Interviewer: The target is a DUF3299 domain-containing protein from Bacteroidota, or possibly one domain of it, with this sequence: MVGFSQTDGWVAFAKTKFDAKYNEKAGEYFLFPTFSADLKALVGKQIELEGYYLPIDVDGNAYIILSKFPYSQCFFCGGAGPESIAEVYFKTKTPAFEADEFIRIKGKLKLNDSDLEHGNFIVEEAVLVK

The starting design is a 92-residue minibinder: GITMIELIKAYFISFPIMLRLFVMELEQYVKAGDPAMAAHVVISFINHLGKKHGVEHELDKELLDQFLDYMEDKLDKDSYEKLKKAIYEWLQ

How does it sit on the target?

Designer: The structures are computed rather than measured, and so is each effect, which comes from comparing predicted interfaces. The binder's first helix lies along a target strand, with I2, E6, A10, Y11, I13 and S14 covering the target's E28 to L31. S14 also hydrogen bonds to the backbone of L31. The binder's F15, I17, M18 and L21 meet a largely hydrophobic surface that includes the target's I56, F75, F76 and P82. Binder R20 and H48 hydrogen bond to the target backbone at D57 and G78, respectively.

Interviewer: In the binder's third helix, K52 only grazes the target's G81, P82 and E83. Tell me whether K52Y affects binding.

Designer: It doesn't appear to in the prediction. The tyrosine rests against G81 and P82 and hydrogen bonds to E83, but these contacts bring no clear gain. The starting design remains the baseline.

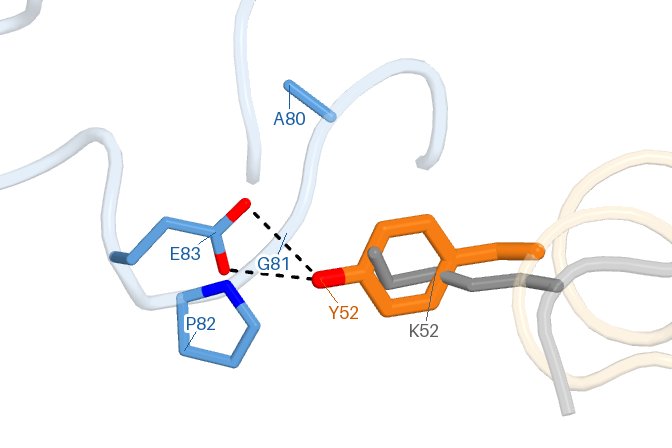
K52Y beside target residues A80 to E83, with the old side chain gray, the new one orange and the target's residues blue. In every panel, a dashed line is a polar contact in that particular model; the description keeps to bonds found in a majority of the models.

Interviewer: The next step pairs K52L with I17V, in the second helix, where isoleucine touches the target's I56 and F76. Is that likely to hurt the interaction?

Designer: No, predicted binding stays about the same, and neither edit is kept. The shorter valine holds F76 but loses I56. Leucine meets the target's A80, and binder F45 settles against G78. Small losses and gains may be cancelling.

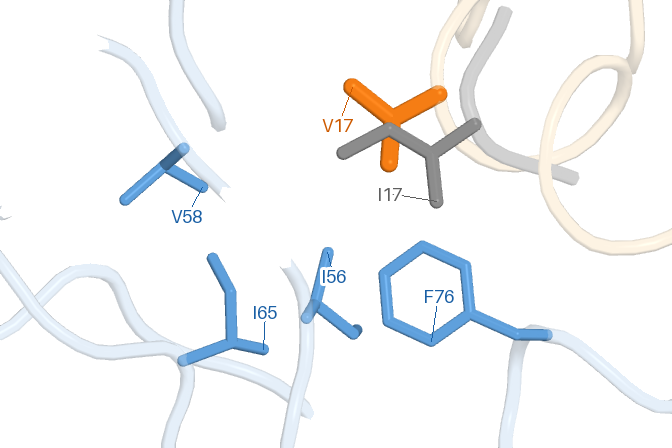
I17V with the target's I56, V58, I65 and F76.

Interviewer: Binder E6, in the first helix, leans on the target's Y29. With E6N and K52N together, would you call the result stronger or weaker?

Designer: Neither; it is predicted to be comparable, so the baseline stands. N6 still touches Y29, suggesting that this contact needs no negative charge. N52 hydrogen bonds to the target's G78 backbone while binder H48 loses its bond there, which looks like an even trade. Binder F45 gains C77 and G78, and I17 loses I56.

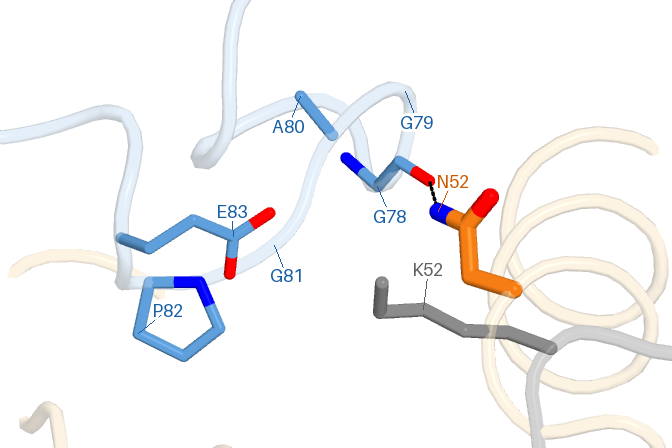
K52N with the target's G78 to E83.

Interviewer: Does K52R, replacing that same loosely placed lysine, outperform the baseline?

Designer: Yes, in the prediction it does, and R52 is carried forward. Arginine forms a salt bridge with the target's E83. The charge is unchanged, so I infer that its longer reach and broad guanidinium group engage the carboxylate better than lysine can. Binder F45 also gains contact with G78, while H48 loses its hydrogen bond there.

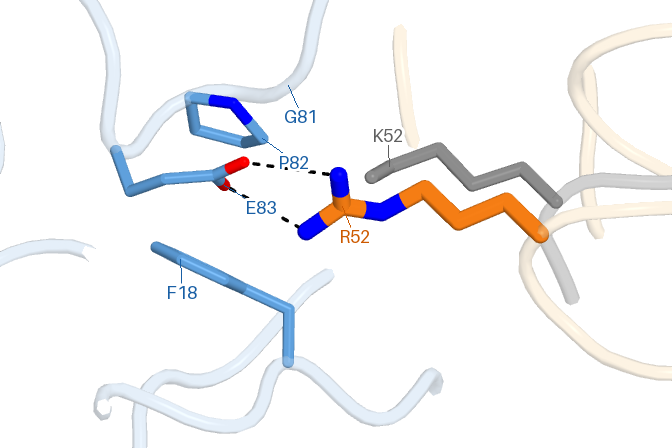
K52R with the target's F18, G81, P82 and E83.

Interviewer: With R52 now paired to E83, should R52Q be considered a downgrade?

Designer: Yes, a predicted downgrade, so arginine stays. Glutamine merely brushes the target's G78, A80 and G81, though binder H48 picks up G79. A shorter, neutral side chain cannot make the salt bridge, which probably explains the loss.

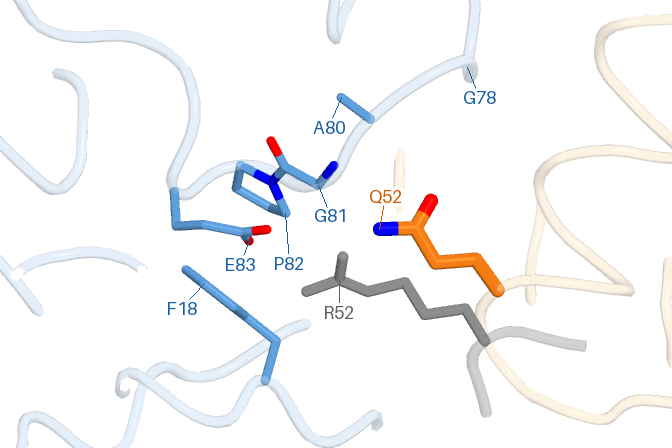
R52Q with nearby target residues, including G78, A80, G81 and E83.

Interviewer: In the second helix, L21 rests on the target's I56 and F76. Say whether L21Y hurts or helps.

Designer: It is predicted to help, and Y21 joins R52 in the baseline. Tyrosine gives up F76 but keeps I56 and hydrogen bonds to the backbone of D57. Its ring and hydroxyl may suit a loop offering both a greasy side chain and exposed backbone. Binder E25 also gains C77, and H48 recovers its bond to G78.

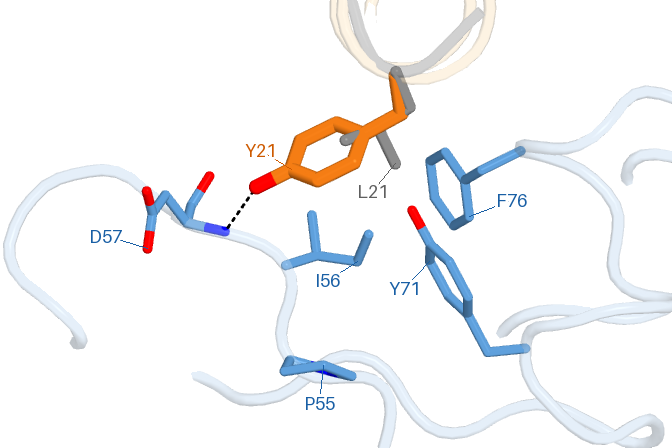
L21Y with the target's P55, I56, D57, Y71 and F76.

Interviewer: L64, in the fourth helix, has no lasting contact with the target. Does L64F affect binding?

Designer: It doesn't seem to in this prediction, and the edit is set aside. Phenylalanine makes no regular contact either, so the larger ring adds nothing directly to the interface.

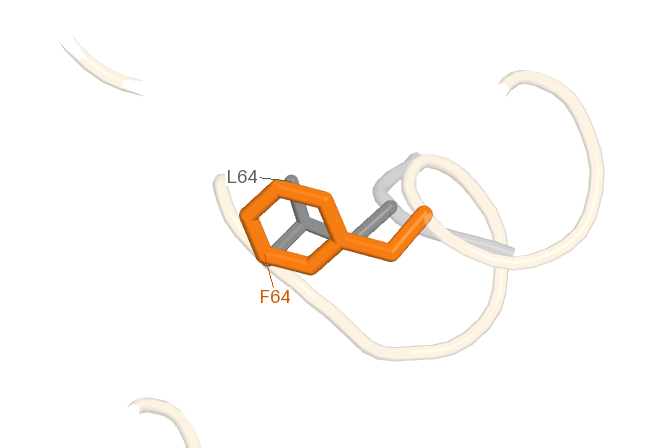
L64F, with no target residue near enough to draw.

Interviewer: H57 sits in a binder loop, also clear of the target. Is H57Y likely to hurt?

Designer: No, the modelled interaction stays much the same, and so does the baseline. Tyrosine also stays off the target, presumably leaving its hydroxyl no partner there.

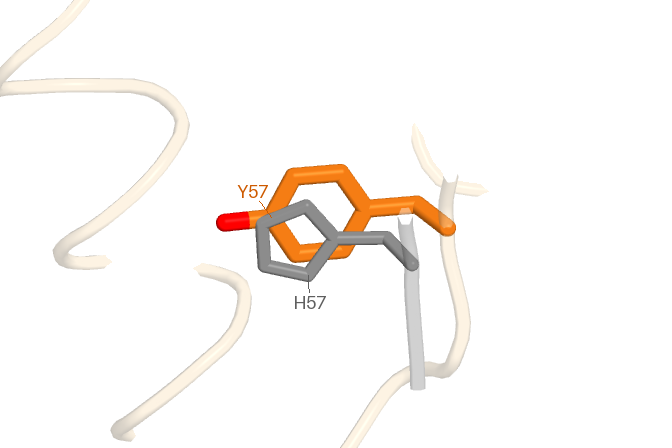
H57Y, with no target residue within drawing range.

Interviewer: Near the binder's N terminus, I2 touches the target's Y29. If I2Y is combined with R52E, at the residue bridging to E83, is the result stronger or weaker?

Designer: Neither; predicted binding is comparable, and the pair is not adopted. E52 loses contact with the target, and binder H48 loses its G78 bond. Meanwhile Y2 lies against the target's A20 and Y29 and hydrogen bonds to D19, and the backbone of binder G1 bonds to Y29. Those gains may offset the missing salt bridge, but this step cannot separate the effects.

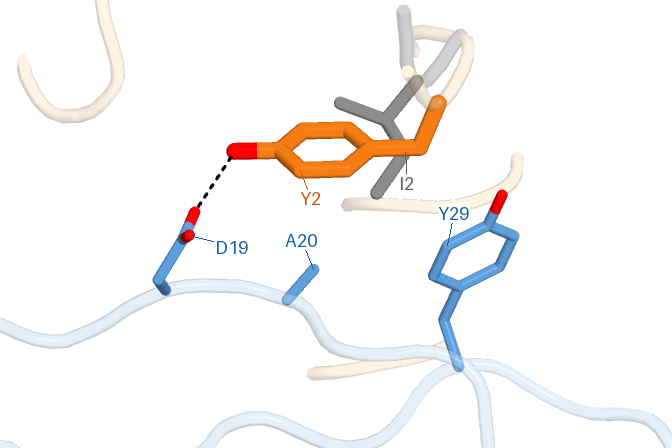
I2Y with the target's D19, A20 and Y29.

Interviewer: Y11, in the first helix, lies against the target's L31 and F75. Does Y11L together with R52D outperform the baseline?

Designer: No, it is predicted to underperform by a wide margin, and both are dropped. Leucine still reaches L31 and F75, though with less bulk. Aspartate only skims the target's G78 to G81, the salt bridge is gone, and H48 loses its G78 bond. Since glutamate at 52 is tolerated alongside I2Y, I can't simply blame the negative charge; either edit could contribute.

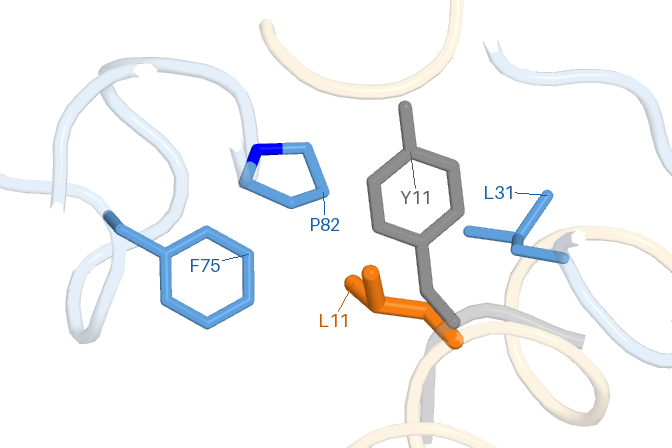
Y11L with the target's L31, F75 and P82.

Interviewer: The binder's K31, in the second helix, doesn't engage the target. Would K31R be a downgrade?

Designer: No, the prediction is essentially a lateral move, and lysine stays. This is the same swap as at 52, but here arginine finds no target partner, which probably accounts for the difference.

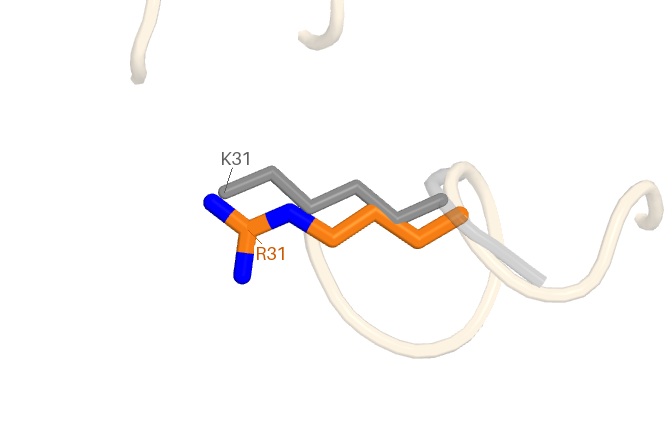
K31R, with no target residue close enough to show.

Interviewer: L7, in the first helix, grazes the target's A20, and F22, in the second, touches C77. Do L7H and F22K together hurt or help?

Designer: They hurt predicted binding and are discarded. H7 makes no steady contact, while K22 hydrogen bonds to the target's F76 backbone. Binder P16 gains L116 and I17 gains I56 and I65, but R20 and Y21 both lose their bonds to D57, and E25 leaves C77. Making two hydrophobic positions polar may unsettle how the helices sit, though neither edit is isolated.

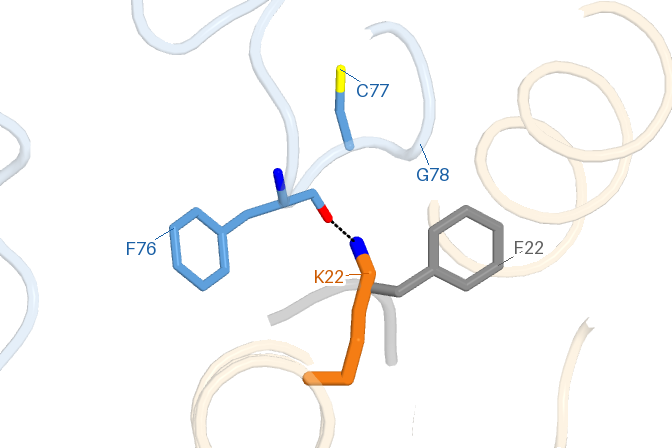
F22K with the target's F76, C77 and G78.

Interviewer: Back at I2, against the target's Y29, tell me whether I2L affects binding.

Designer: Not appreciably in the prediction, so isoleucine stays. Leucine keeps Y29 and adds A20. This end of the chain seems to accept similar hydrophobic shapes equally.

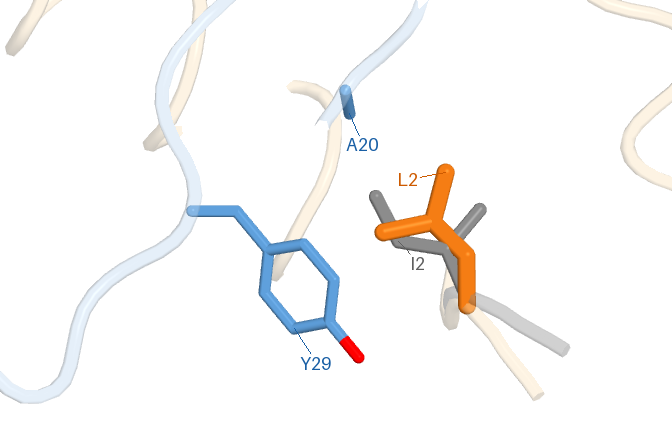
I2L with the target's A20 and Y29.

Interviewer: F15, between the first two helices, contacts the target's L31, F75 and P82, while binder E25 touches C77. Are F15W and E25P together likely to hurt?

Designer: Yes, they are expected to hurt, and the baseline holds. Tryptophan keeps those contacts, adds the target's F18 and hydrogen bonds to N120. Proline loses C77 and only brushes Y71. Binder Y21 gains F76, but R20 loses its D57 bond. Proline lacks the backbone hydrogen a helix needs, so it may distort the second helix, although the bulkier tryptophan could also be responsible.

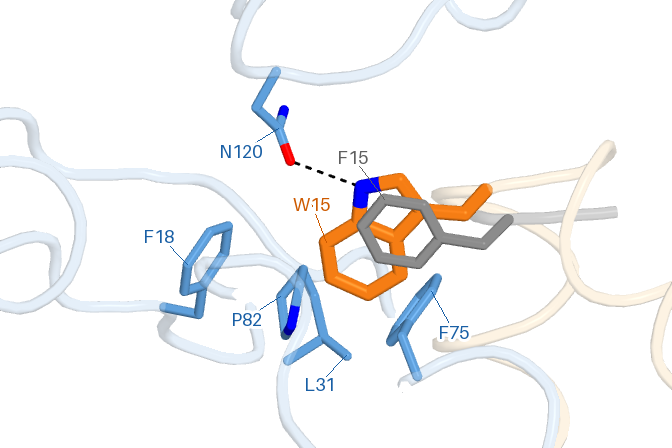
F15W with the target's F18, L31, F75, P82 and N120.

Interviewer: Y21 currently touches the target's I56 and bonds to the D57 backbone, and L64 remains off the interface. With Y21L and L64F together, is the binder stronger or weaker?

Designer: Stronger, by prediction, and this becomes the baseline. The binder settles into a different position. L21 now nestles among the target's L54, I56, Y71, F75 and F76, and its backbone hydrogen bonds to Y71. Binder F15 gains F18 and I17 gains I56 and I65, while Y11 and F15 lose F75 and I17 loses F76. F64 still makes no regular target contact.

Leucine loses to tyrosine when 64 is leucine, and L64F does little beside Y21, so the benefit seems to depend on the combination. F64 may alter the binder's internal packing so that L21 can sit deeper, but the contacts don't establish that.

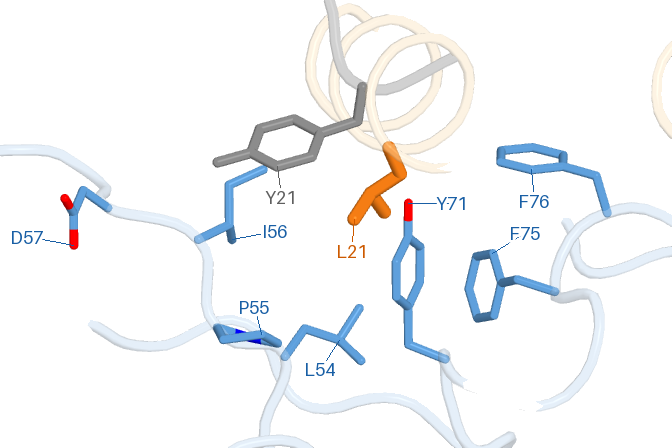
Y21L with the target's L54 to D57, Y71, F75 and F76.

Interviewer: In the third helix, V41 lightly touches the target's C74, F76 and C77, and R52 still pairs with E83. Does V41Q with R52Y outperform the baseline?

Designer: No, it falls far behind in the prediction, and neither is kept. Q41 loses touch with the target. Y52 lies on G81 and P82 and hydrogen bonds to E83 in place of the salt bridge. Binder Y11 and F15 return to F75 and I17 to F76, while their respective contacts with P82, F18 and I65 disappear. The binder seems to slip toward its earlier seating, and either edit might cause that.

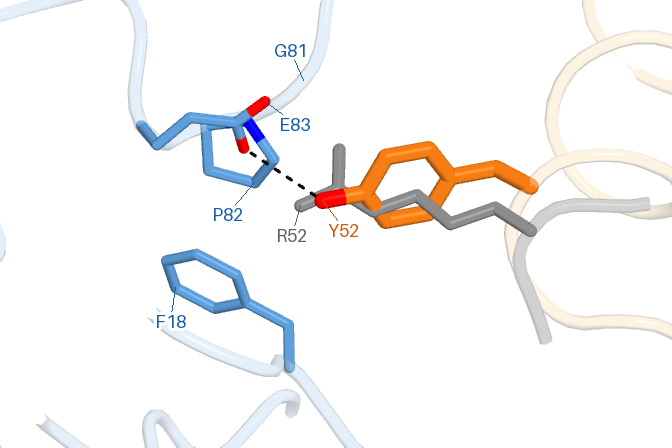
R52Y with the target's F18, G81, P82 and E83.

Interviewer: Which design comes out best overall?

Designer: The one carrying K52R and L64F, with position 21 back at leucine. Its interface is confidently modelled, and it is predicted to bind far better than the start. Its sequence is: GITMIELIKAYFISFPIMLRLFVMELEQYVKAGDPAMAAHVVISFINHLGKRHGVEHELDKELFDQFLDYMEDKLDKDSYEKLKKAIYEWLQ

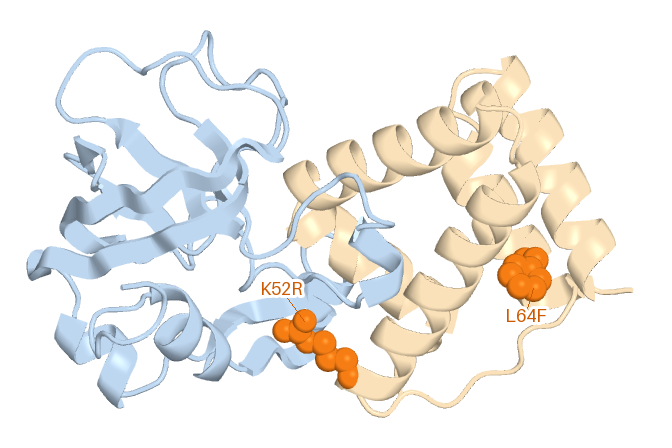
The final complex, with the target pale blue, the binder pale orange and side chains that differ from the start as orange spheres.

Interviewer: What does this target want from a binder?

Designer: The predictions favor a broad hydrophobic face with a few well-placed polar anchors. The binder's A10, Y11, I13 and F15 cover the target strand around F30 and L31, and S14 bonds to its backbone. Hydrophobic I17, M18, L21, F22 and M24 cover the patch around the target's I56, Y71, F75 and F76. Leucine is favored at 21 when 64 is phenylalanine, and tyrosine when 64 is leucine.

Around that patch, binder R20, E25, H48 and H53 hydrogen bond to the target backbone, and arginine at 52 is the preferred partner for the target's E83. Binder positions 2, 6, 31 and 57 look tolerant of the substitutions tried.

The predictions argue against giving up R52 without compensation. They also suggest caution with polar residues at 7, 22 and 41, leucine at 11, tryptophan at 15 and proline at 25, though each of those appears only in a paired edit.